A minibinder for Ligilactobacillus ZapA

The starting design is a 94-residue minibinder with four helices and a short strand, modelled against the cell division protein ZapA from Ligilactobacillus.

Starting design: MKLNLSPEQLKKLDALSAEDVKELANMLVDIIQDPDFPVIGIEPDNPEGLSGSEKMAALVIAGFAGAMAADEPPSPRIRRKFREFLKKLEEFLS

Target: MSYMKRRFKLKLGGNEYTIIGNTTPKKMDAVSRLLNEQLAEISKQMPSLSTEKAAILLAINAMSDCLEKQEELDRLREEKGSK

Modelled complex:
Amino acid sequence: MSYMKRRFKLKLGGNEYTIIGNTTPKKMDAVSRLLNEQLAEISKQMPSLSTEKAAILLAINAMSDCLEKQEELDRLREEKGSK
Amino acid sequence: MKLNLSPEQLKKLDALSAEDVKELANMLVDIIQDPDFPVIGIEPDNPEGLSGSEKMAALVIAGFAGAMAADEPPSPRIRRKFREFLKKLEEFLS
Repeated sequence: MSYMKRRFKLKLGGNEYTIIGNTTPKKMDAVSRLLNEQLAEISKQMPSLSTEKAAILLAINAMSDCLEKQEELDRLREEKGSK
Repeated sequence: MKLNLSPEQLKKLDALSAEDVKELANMLVDIIQDPDFPVIGIEPDNPEGLSGSEKMAALVIAGFAGAMAADEPPSPRIRRKFREFLKKLEEFLS
């Protein structure tokens, strides 16, 4: 446990959460703004969507970009490492 | 649209039963609870006003918000679990 734990307050869709993680206030603030923009867009396009379904949608967005970037890095490493 | 699902897939997500949604949410909670997940603790600030399903939604939203803020890429184990979740999701949305 050699990294600093930080407590952040995150406001999403009118609710507040406390998150404990190893990141900066600048990054957490940027993520908060992005997620609130996504929630607003979901509410505009799908106003009857339940909170649980909206949470699933946000999780998909958050991780899919990371997976796509990691897959591209893996492809580039394979091209470099192939004979 | 800035969402990673097509309009057709979004309609199918909206039509899922409460049981199917709970199954998907439980898979996401399992990912968040994995020791490799970069968020250590998540607490809603006002839990008294939340139902069980609202608490689950809060955990998922806050957990993946923390993951987006993290500097490190997800571990291979986290990536595998999320791919399993995506496969299950595709079965529901097909």

All structures and changes in binding described here are computed rather than measured.

The binder's strand pairs through its backbone with target Thr18 and Ile20. Its third helix lies between that target strand and the target's helices, while the other three helices contact the long target helix that includes Lys53, Ile56, Ile60, Met63 and Leu67. Binder Asp45 and Asp71 form salt bridges with target Lys9 and Lys27, respectively. Every edit is to the binder, and each mutant is built on the running best, initially the starting design.

Mutant 1. Ala15Glu/Glu43Thr alters a first-helix alanine that grazes target Lys53 and a strand glutamate whose backbone pairs with target Thr18. Applied to this binder, the edits yield predicted binding equivalent to the running best and are not kept. Glu15 stays peripheral, and Thr43 retains the backbone hydrogen bond, which needs no particular side chain. Nearby, binder Gly41 loses its bond to target Ile20.

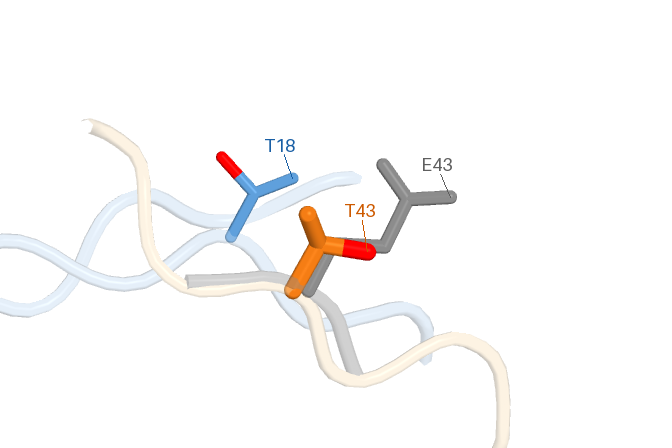
Glu43Thr beside target Thr18, with the old side chain in gray, the new one in orange and the target in blue. Dashes in these pictures mark polar contacts in a single prediction; the description keeps to bonds found in a majority of the models.

Mutant 2. Asp14Glu/Glu54Gln lengthens a first-helix acid resting against target Met46 and Leu49 and neutralizes a third-helix acid with no lasting contact. With both in place, the target is predicted to be engaged about as well as by the running best, which stands. Glu14 preserves those contacts and a backbone hydrogen bond to target Lys53, while Gln54 only brushes target Glu52.

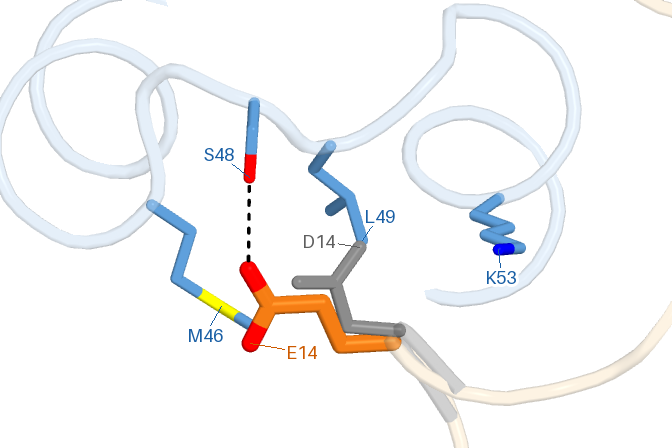
Asp14Glu with target Met46, Ser48, Leu49 and Lys53.

Mutant 3. Phe82Tyr adds a hydroxyl to a fourth-helix ring that sits against target Ala59, Met63 and Leu67. Introduced into this binder, it is a predicted improvement for binding and is carried forward. The ring trades target Ala59 for Cys66. Binder Leu28 and Phe85 now reach target Met63 as binder Pro74 leaves it, and binder Phe64 meets target Ala62. The hydroxyl may shift the ring so that neighboring hydrophobic side chains fit better around the target helix.

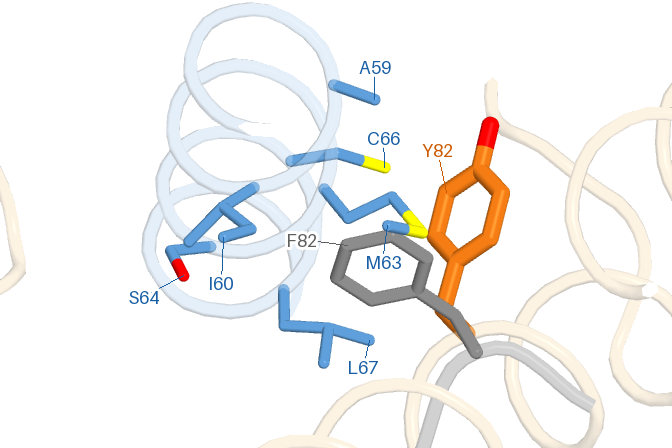
Phe82Tyr among target Ala59, Met63, Cys66 and Leu67.

Mutant 4. Ile42Val trims a strand residue that leans on target Ile19. Predicted binding vs. the running best: equivalent, so isoleucine stays. Val42 only skims target Thr18, which suggests that the contact with target Ile19 contributes little.

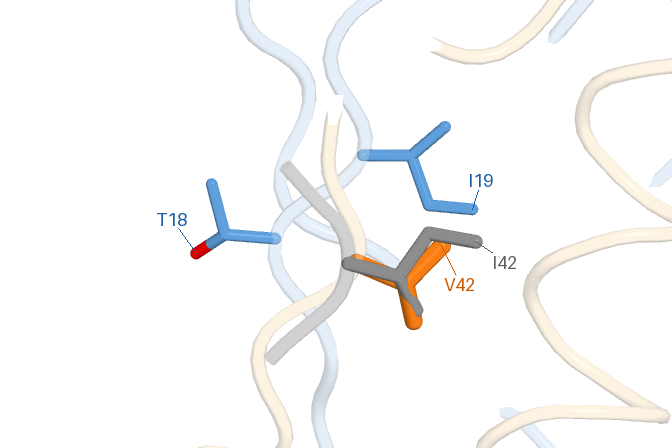
Ile42Val near target Thr18 and Ile19.

Mutant 5. Val39Phe/Tyr82Phe enlarges a loop residue touching target Ile19 and removes the hydroxyl from the ring on target Met63, Cys66 and Leu67. Judged against the running best, the pair confers diminished predicted binding and is dropped. Phe39 spreads over target Ile19, Ile20, Gly21, Thr23 and Met28, while Phe82 resumes its original contacts and binder Leu28 and Phe64 lose those gained in mutant 3. Undoing the tyrosine could explain the decline, so the effect of Phe39 alone is unknown.

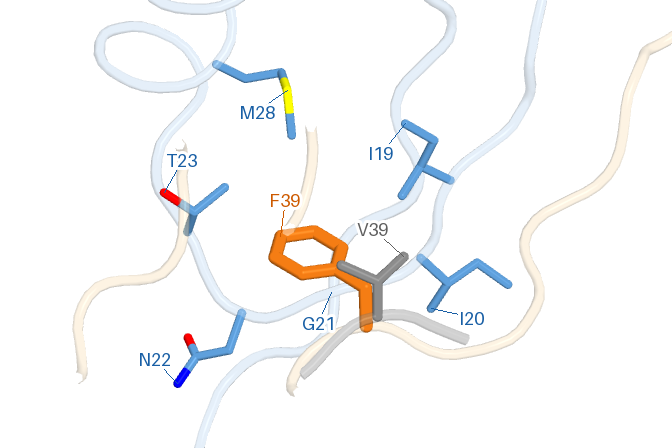
Val39Phe with target Ile19 through Thr23 and Met28.

Mutant 6. Arg83Lys exchanges basic side chains on the fourth helix, where arginine contacts target Leu67. Predicted effect on binding the target: essentially none, and the edit is set aside. Lysine makes the same contact, probably because either residue can offer leucine an aliphatic stem.

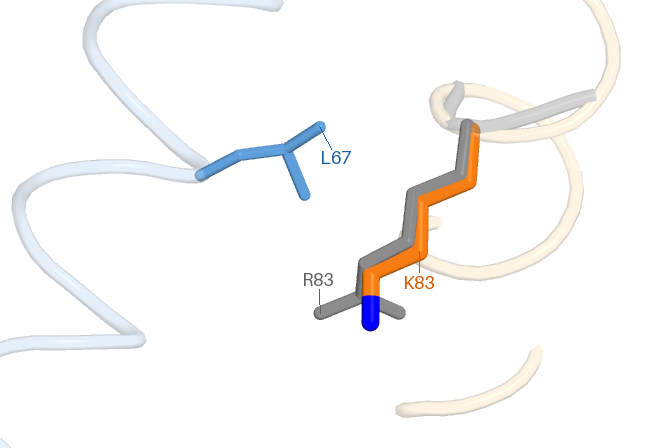
Arg83Lys beside target Leu67.

Mutant 7. Leu10Ser puts a small polar residue in the first helix, replacing a leucine that meets target Met46 and Leu57. Applied to this binder, it yields a design predicted to match the running best, and leucine is retained. Ser10 still touches target Met46 but no longer reaches Leu57, so that hydrophobic contact appears dispensable.

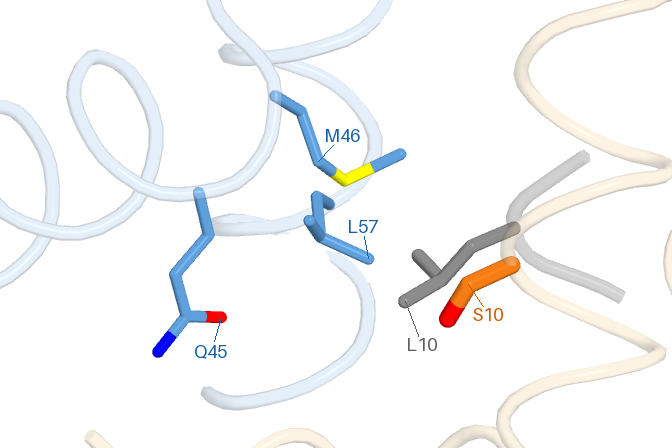
Leu10Ser with target Gln45, Met46 and Leu57.

Mutant 8. Ile40Asp/Pro44Ile changes both ends of the strand. Ile40 lies against target Lys5 and Ile20 and pairs with the latter's backbone, while Pro44 rests on target Tyr17. With these edits in place, the target is predicted to be engaged better than by the running best, and both are carried forward. Asp40 keeps the isoleucine's contacts, Ile44 lightly touches target Glu16 and Tyr17, and binder Glu43 gains a salt bridge with target Arg7. An acid may suit this basic patch, and isoleucine generally favors a strand more than proline does, but neither edit can be credited alone.

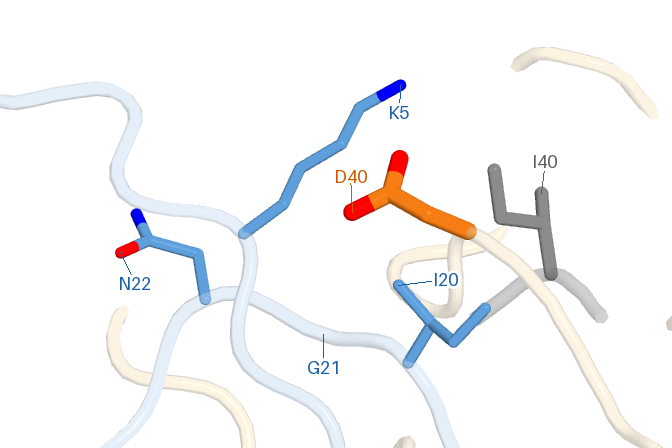
Ile40Asp with target Lys5, Ile20, Gly21 and Asn22.

Mutant 9. Gly41Glu adds a side chain to a strand position whose backbone bonds to target Ile20. Predicted binding vs. the running best: weaker, so glycine stays. Glu41 keeps the bond and presses against target Ile20, while binder Asp71 loses a backbone bond to target Asn22. That bond also disappears in neutral mutants, making bulk or charge beside the hydrophobic isoleucine the likelier cause.

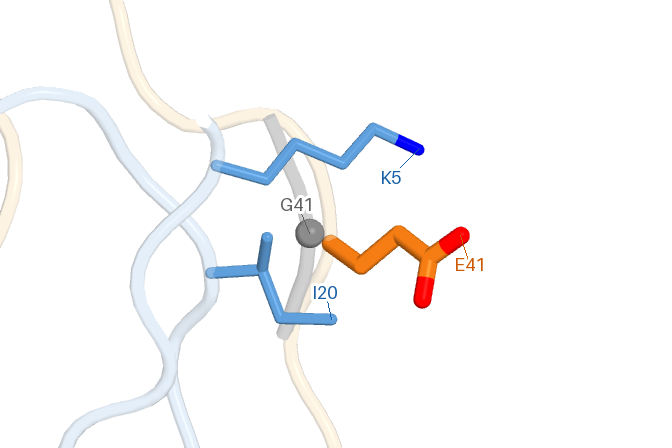
Gly41Glu near target Lys5 and Ile20.

Mutant 10. Ile42Val recurs on the edited strand, where isoleucine now only grazes target Thr18. Judged against the running best, it confers no appreciable change in predicted binding and is not kept. Valine makes the same faint contact, consistent with either branched residue serving here.

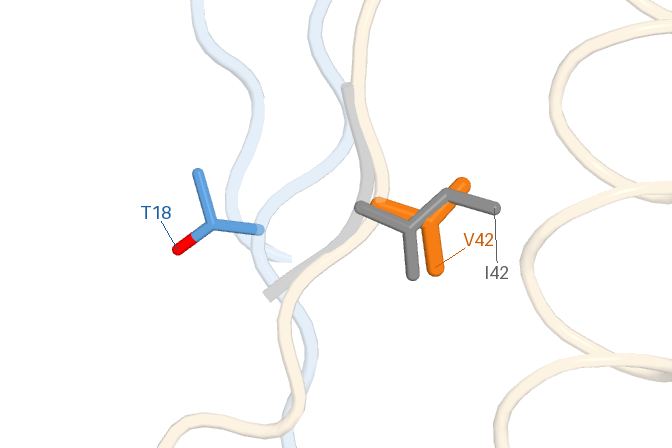
Ile42Val beside target Thr18.

Mutant 11. Asn4Thr/Arg79Gln edits two distant sites. Loop residue Asn4 touches target Ser64 and bonds through its backbone to target Asn61, while fourth-helix Arg79 lies along target Leu67 and Gln70. Predicted effect on binding: neutral, and neither edit is kept. Thr4 retains the backbone bond, adds a side-chain bond to target Asn61 and trades target Ser64 for Ile60. Gln79 keeps the arginine's partners, suggesting that its charge is unnecessary.

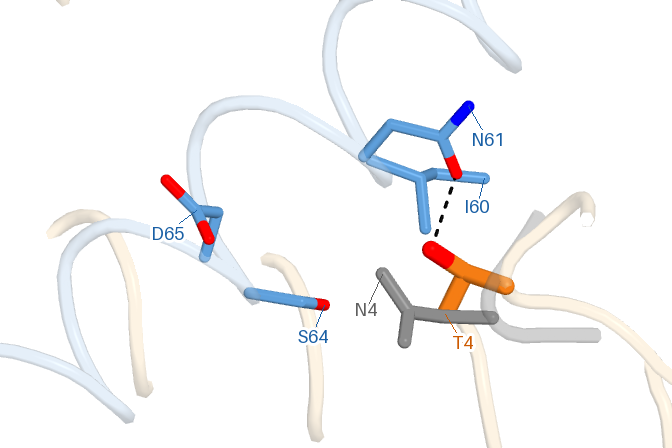
Asn4Thr with target Ile60, Asn61, Ser64 and Asp65.

Mutant 12. Ala15Tyr places a large ring on the first helix, where alanine scarcely reaches target Lys53. Applied to this binder, it yields predicted binding level with the running best, which stands. Tyrosine engages no more than alanine does, so this position probably lies at the margin of the interface.

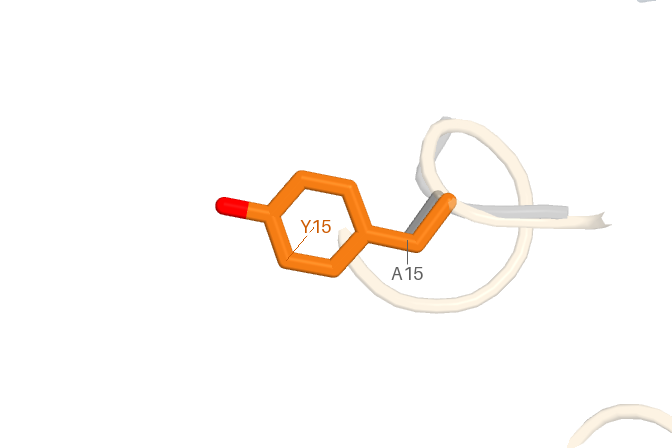
Ala15Tyr, with no target residue close enough to be drawn.

Mutant 13. Glu72Ser removes a loop charge that has no persistent partner on the target. With serine in place, the target is expected to be engaged about as well as by the running best, and the edit is left behind. Ser72 finds no partner either, which likely explains the indifference.

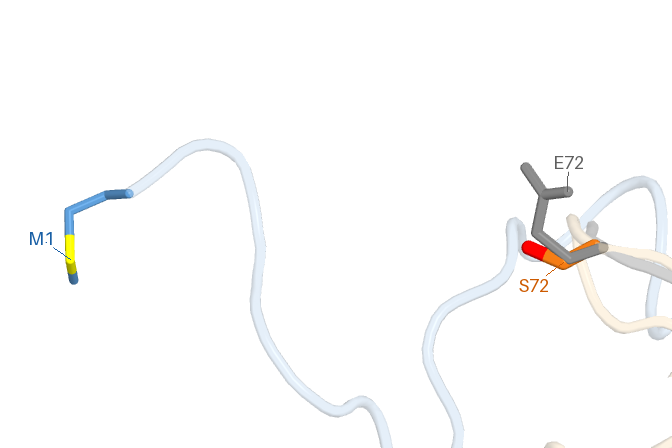
Glu72Ser with target Met1.

Mutant 14. Arg79Thr shortens the fourth-helix side chain lying along target Leu67 and Gln70. Introduced into this binder, it is a neutral change for predicted binding and is not adopted. Thr79 loses target Gln70 and only brushes Leu67. Together with mutant 11, this suggests that neither length nor charge matters much here.

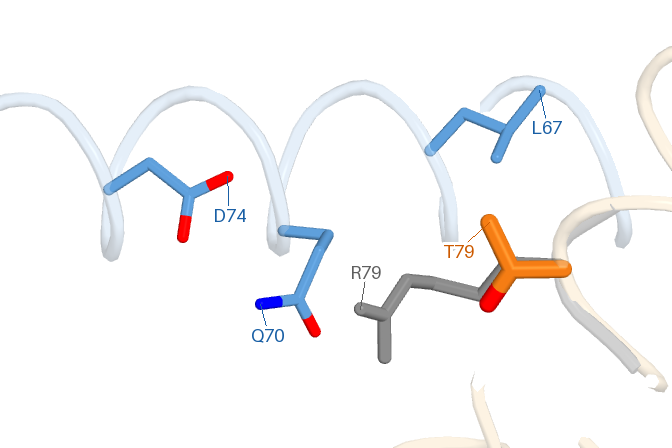
Arg79Thr with target Leu67, Gln70 and Asp74.

Mutant 15. Asp45Ser replaces a loop acid that forms a salt bridge with target Lys9, hydrogen-bonds to target Thr18 and touches target Glu16 and Tyr17. Predicted binding vs. the running best: equivalent, so aspartate stays. Ser45 contacts only target Glu16, keeping the backbone pairing and adding another bond to that backbone. Relief of repulsion from this glutamate may offset the lost interactions.

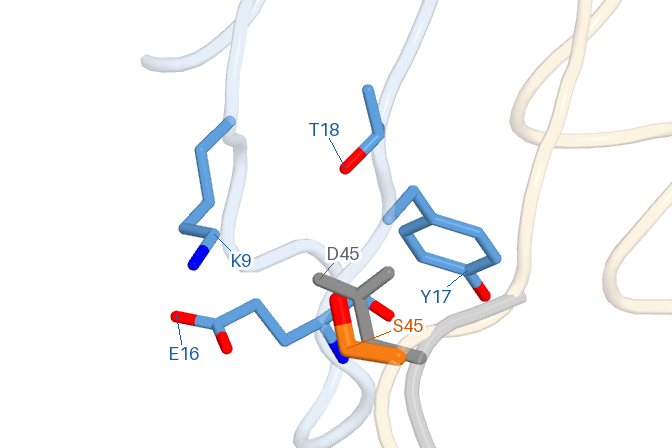
Asp45Ser with target Lys9, Glu16, Tyr17 and Thr18.

Mutant 16. Ala25Leu extends a second-helix residue that just reaches target Ile56. Judged against the running best, it confers improved predicted binding and is carried forward. Leu25 settles against target Glu52 and Ile56, and binder Leu24 also meets that isoleucine. Leucine plausibly fills space that alanine leaves open, outweighing losses elsewhere that include the salt bridge to target Arg7.

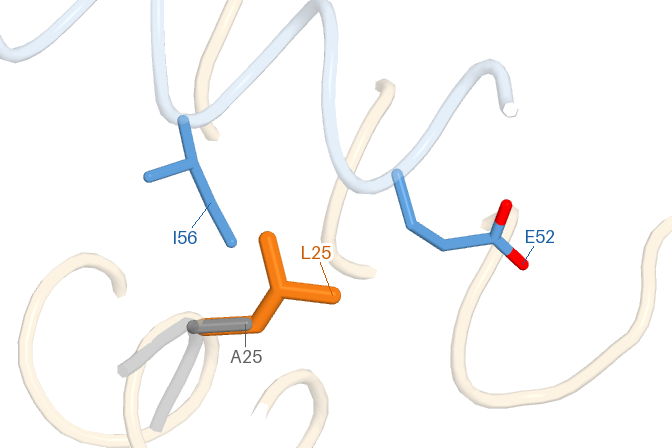
Ala25Leu beside target Glu52 and Ile56.

Mutant 17. Leu25Trp further enlarges the side chain resting on target Glu52 and Ile56. Predicted effect on binding: strongly unfavorable, and leucine stays. Trp25 touches the same residues, but binder Leu28 loses target Met63 and contacts at the binder's N-terminus rearrange. The rigid indole is probably too large for a space that suits leucine, and may shift how the binder sits.

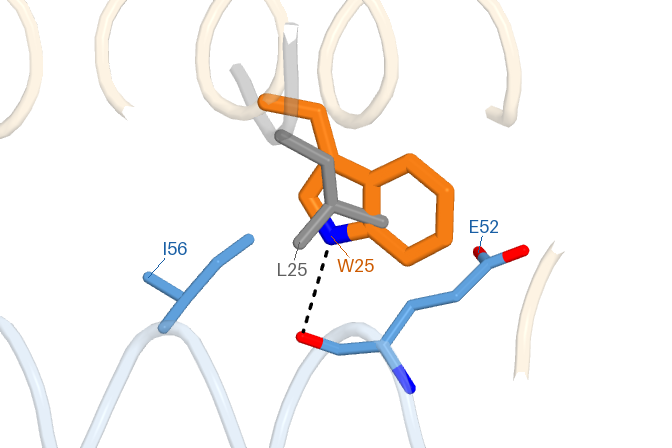
Leu25Trp beside target Glu52 and Ile56.

Mutant 18. Ser51Asn changes a loop residue in glancing contact with target Glu52. Applied to this binder, it yields a design predicted to bind like the running best and is not retained. Asn51 is just as peripheral, so either small polar residue appears acceptable.

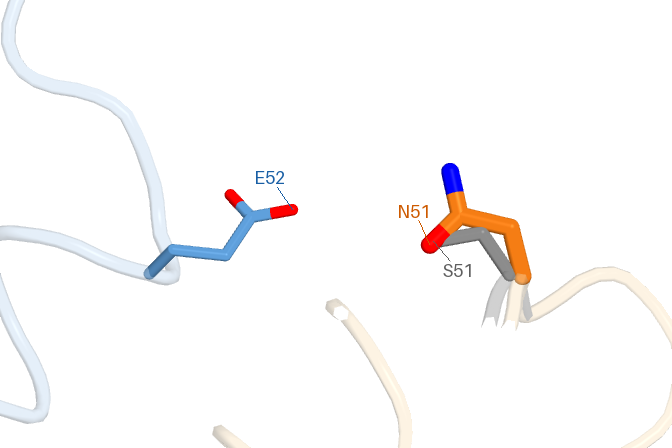
Ser51Asn near target Glu52.

Mutant 19. Asp40Ile/Ala57Tyr changes the strand and the third helix. Asp40 by now hydrogen-bonds to target Tyr3 as well as touching target Lys5 and Ile20, and Ala57 sits against target Thr51 and Glu52. With both edits in place, the target is predicted to be engaged far worse than by the running best, and the pair is dropped. Ile40 keeps its backbone pairing but loses target Tyr3. Tyr57 contacts target Thr51 and Ala55, and binder Val21 loses target Glu52. Crowding by the ring, loss of the acid or both could be responsible.

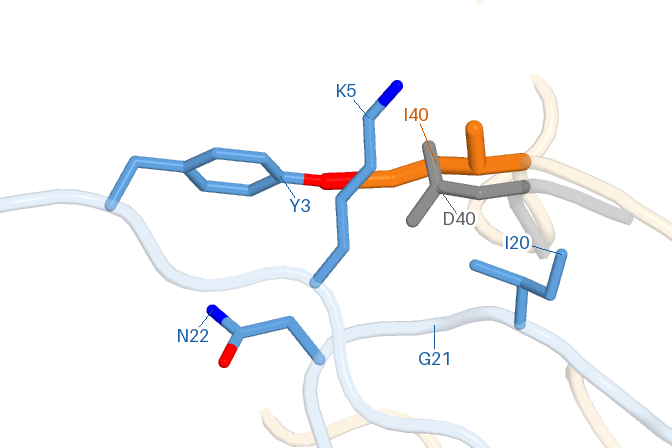
Asp40Ile with target Tyr3, Lys5, Ile20, Gly21 and Asn22.

The best design overall is mutant 16, which carries Ala25Leu/Ile40Asp/Pro44Ile/Phe82Tyr. It is predicted to bind far better than the starting design, and its interface is modelled with confidence.

Final design: MKLNLSPEQLKKLDALSAEDVKELLNMLVDIIQDPDFPVDGIEIDNPEGLSGSEKMAALVIAGFAGAMAADEPPSPRIRRKYREFLKKLEEFLS

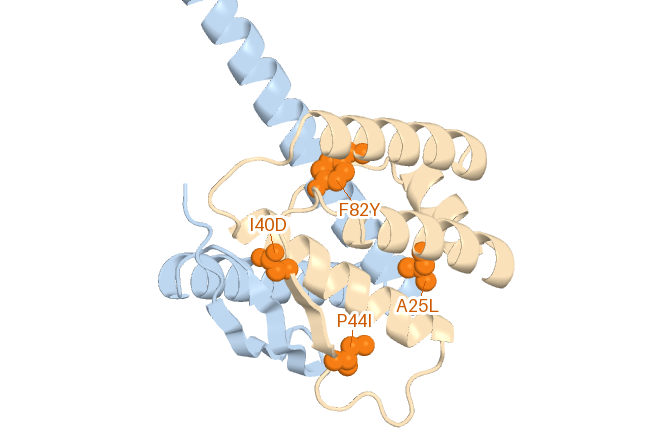
The final complex, with the target in pale blue, the binder in pale orange and the side chains that differ from the start as orange spheres.

The predictions favor a binder that combines strand pairing with closely fitted hydrophobic contact along the target helix from Ile56 to Leu67. Binder position 25 does best with leucine, ahead of alanine and far ahead of tryptophan, and position 82 favors tyrosine over phenylalanine. Binder Leu28, Ile61, Phe64, Met68, Phe85, Leu86 and Leu89 supply much of the remaining hydrophobic surface in the model, although no edit tests them.

Along target Glu16 to Ile20, the backbones of binder residues 40, 41, 43 and 45 carry the pairing. Here the predictions favor aspartate at 40, near target Tyr3 and Lys5, together with isoleucine at 44, and they prefer glycine to glutamate at 41. Binder positions 10, 15, 42, 45, 51, 72, 79 and 83 tolerate the single edits tried, even where a salt bridge or hydrophobic contact is lost.

The changes to avoid, by these predictions, are tryptophan at 25, glutamate at 41, and the pairs Val39Phe/Tyr82Phe and Asp40Ile/Ala57Tyr. Added bulk appears to help only where this target leaves room for it.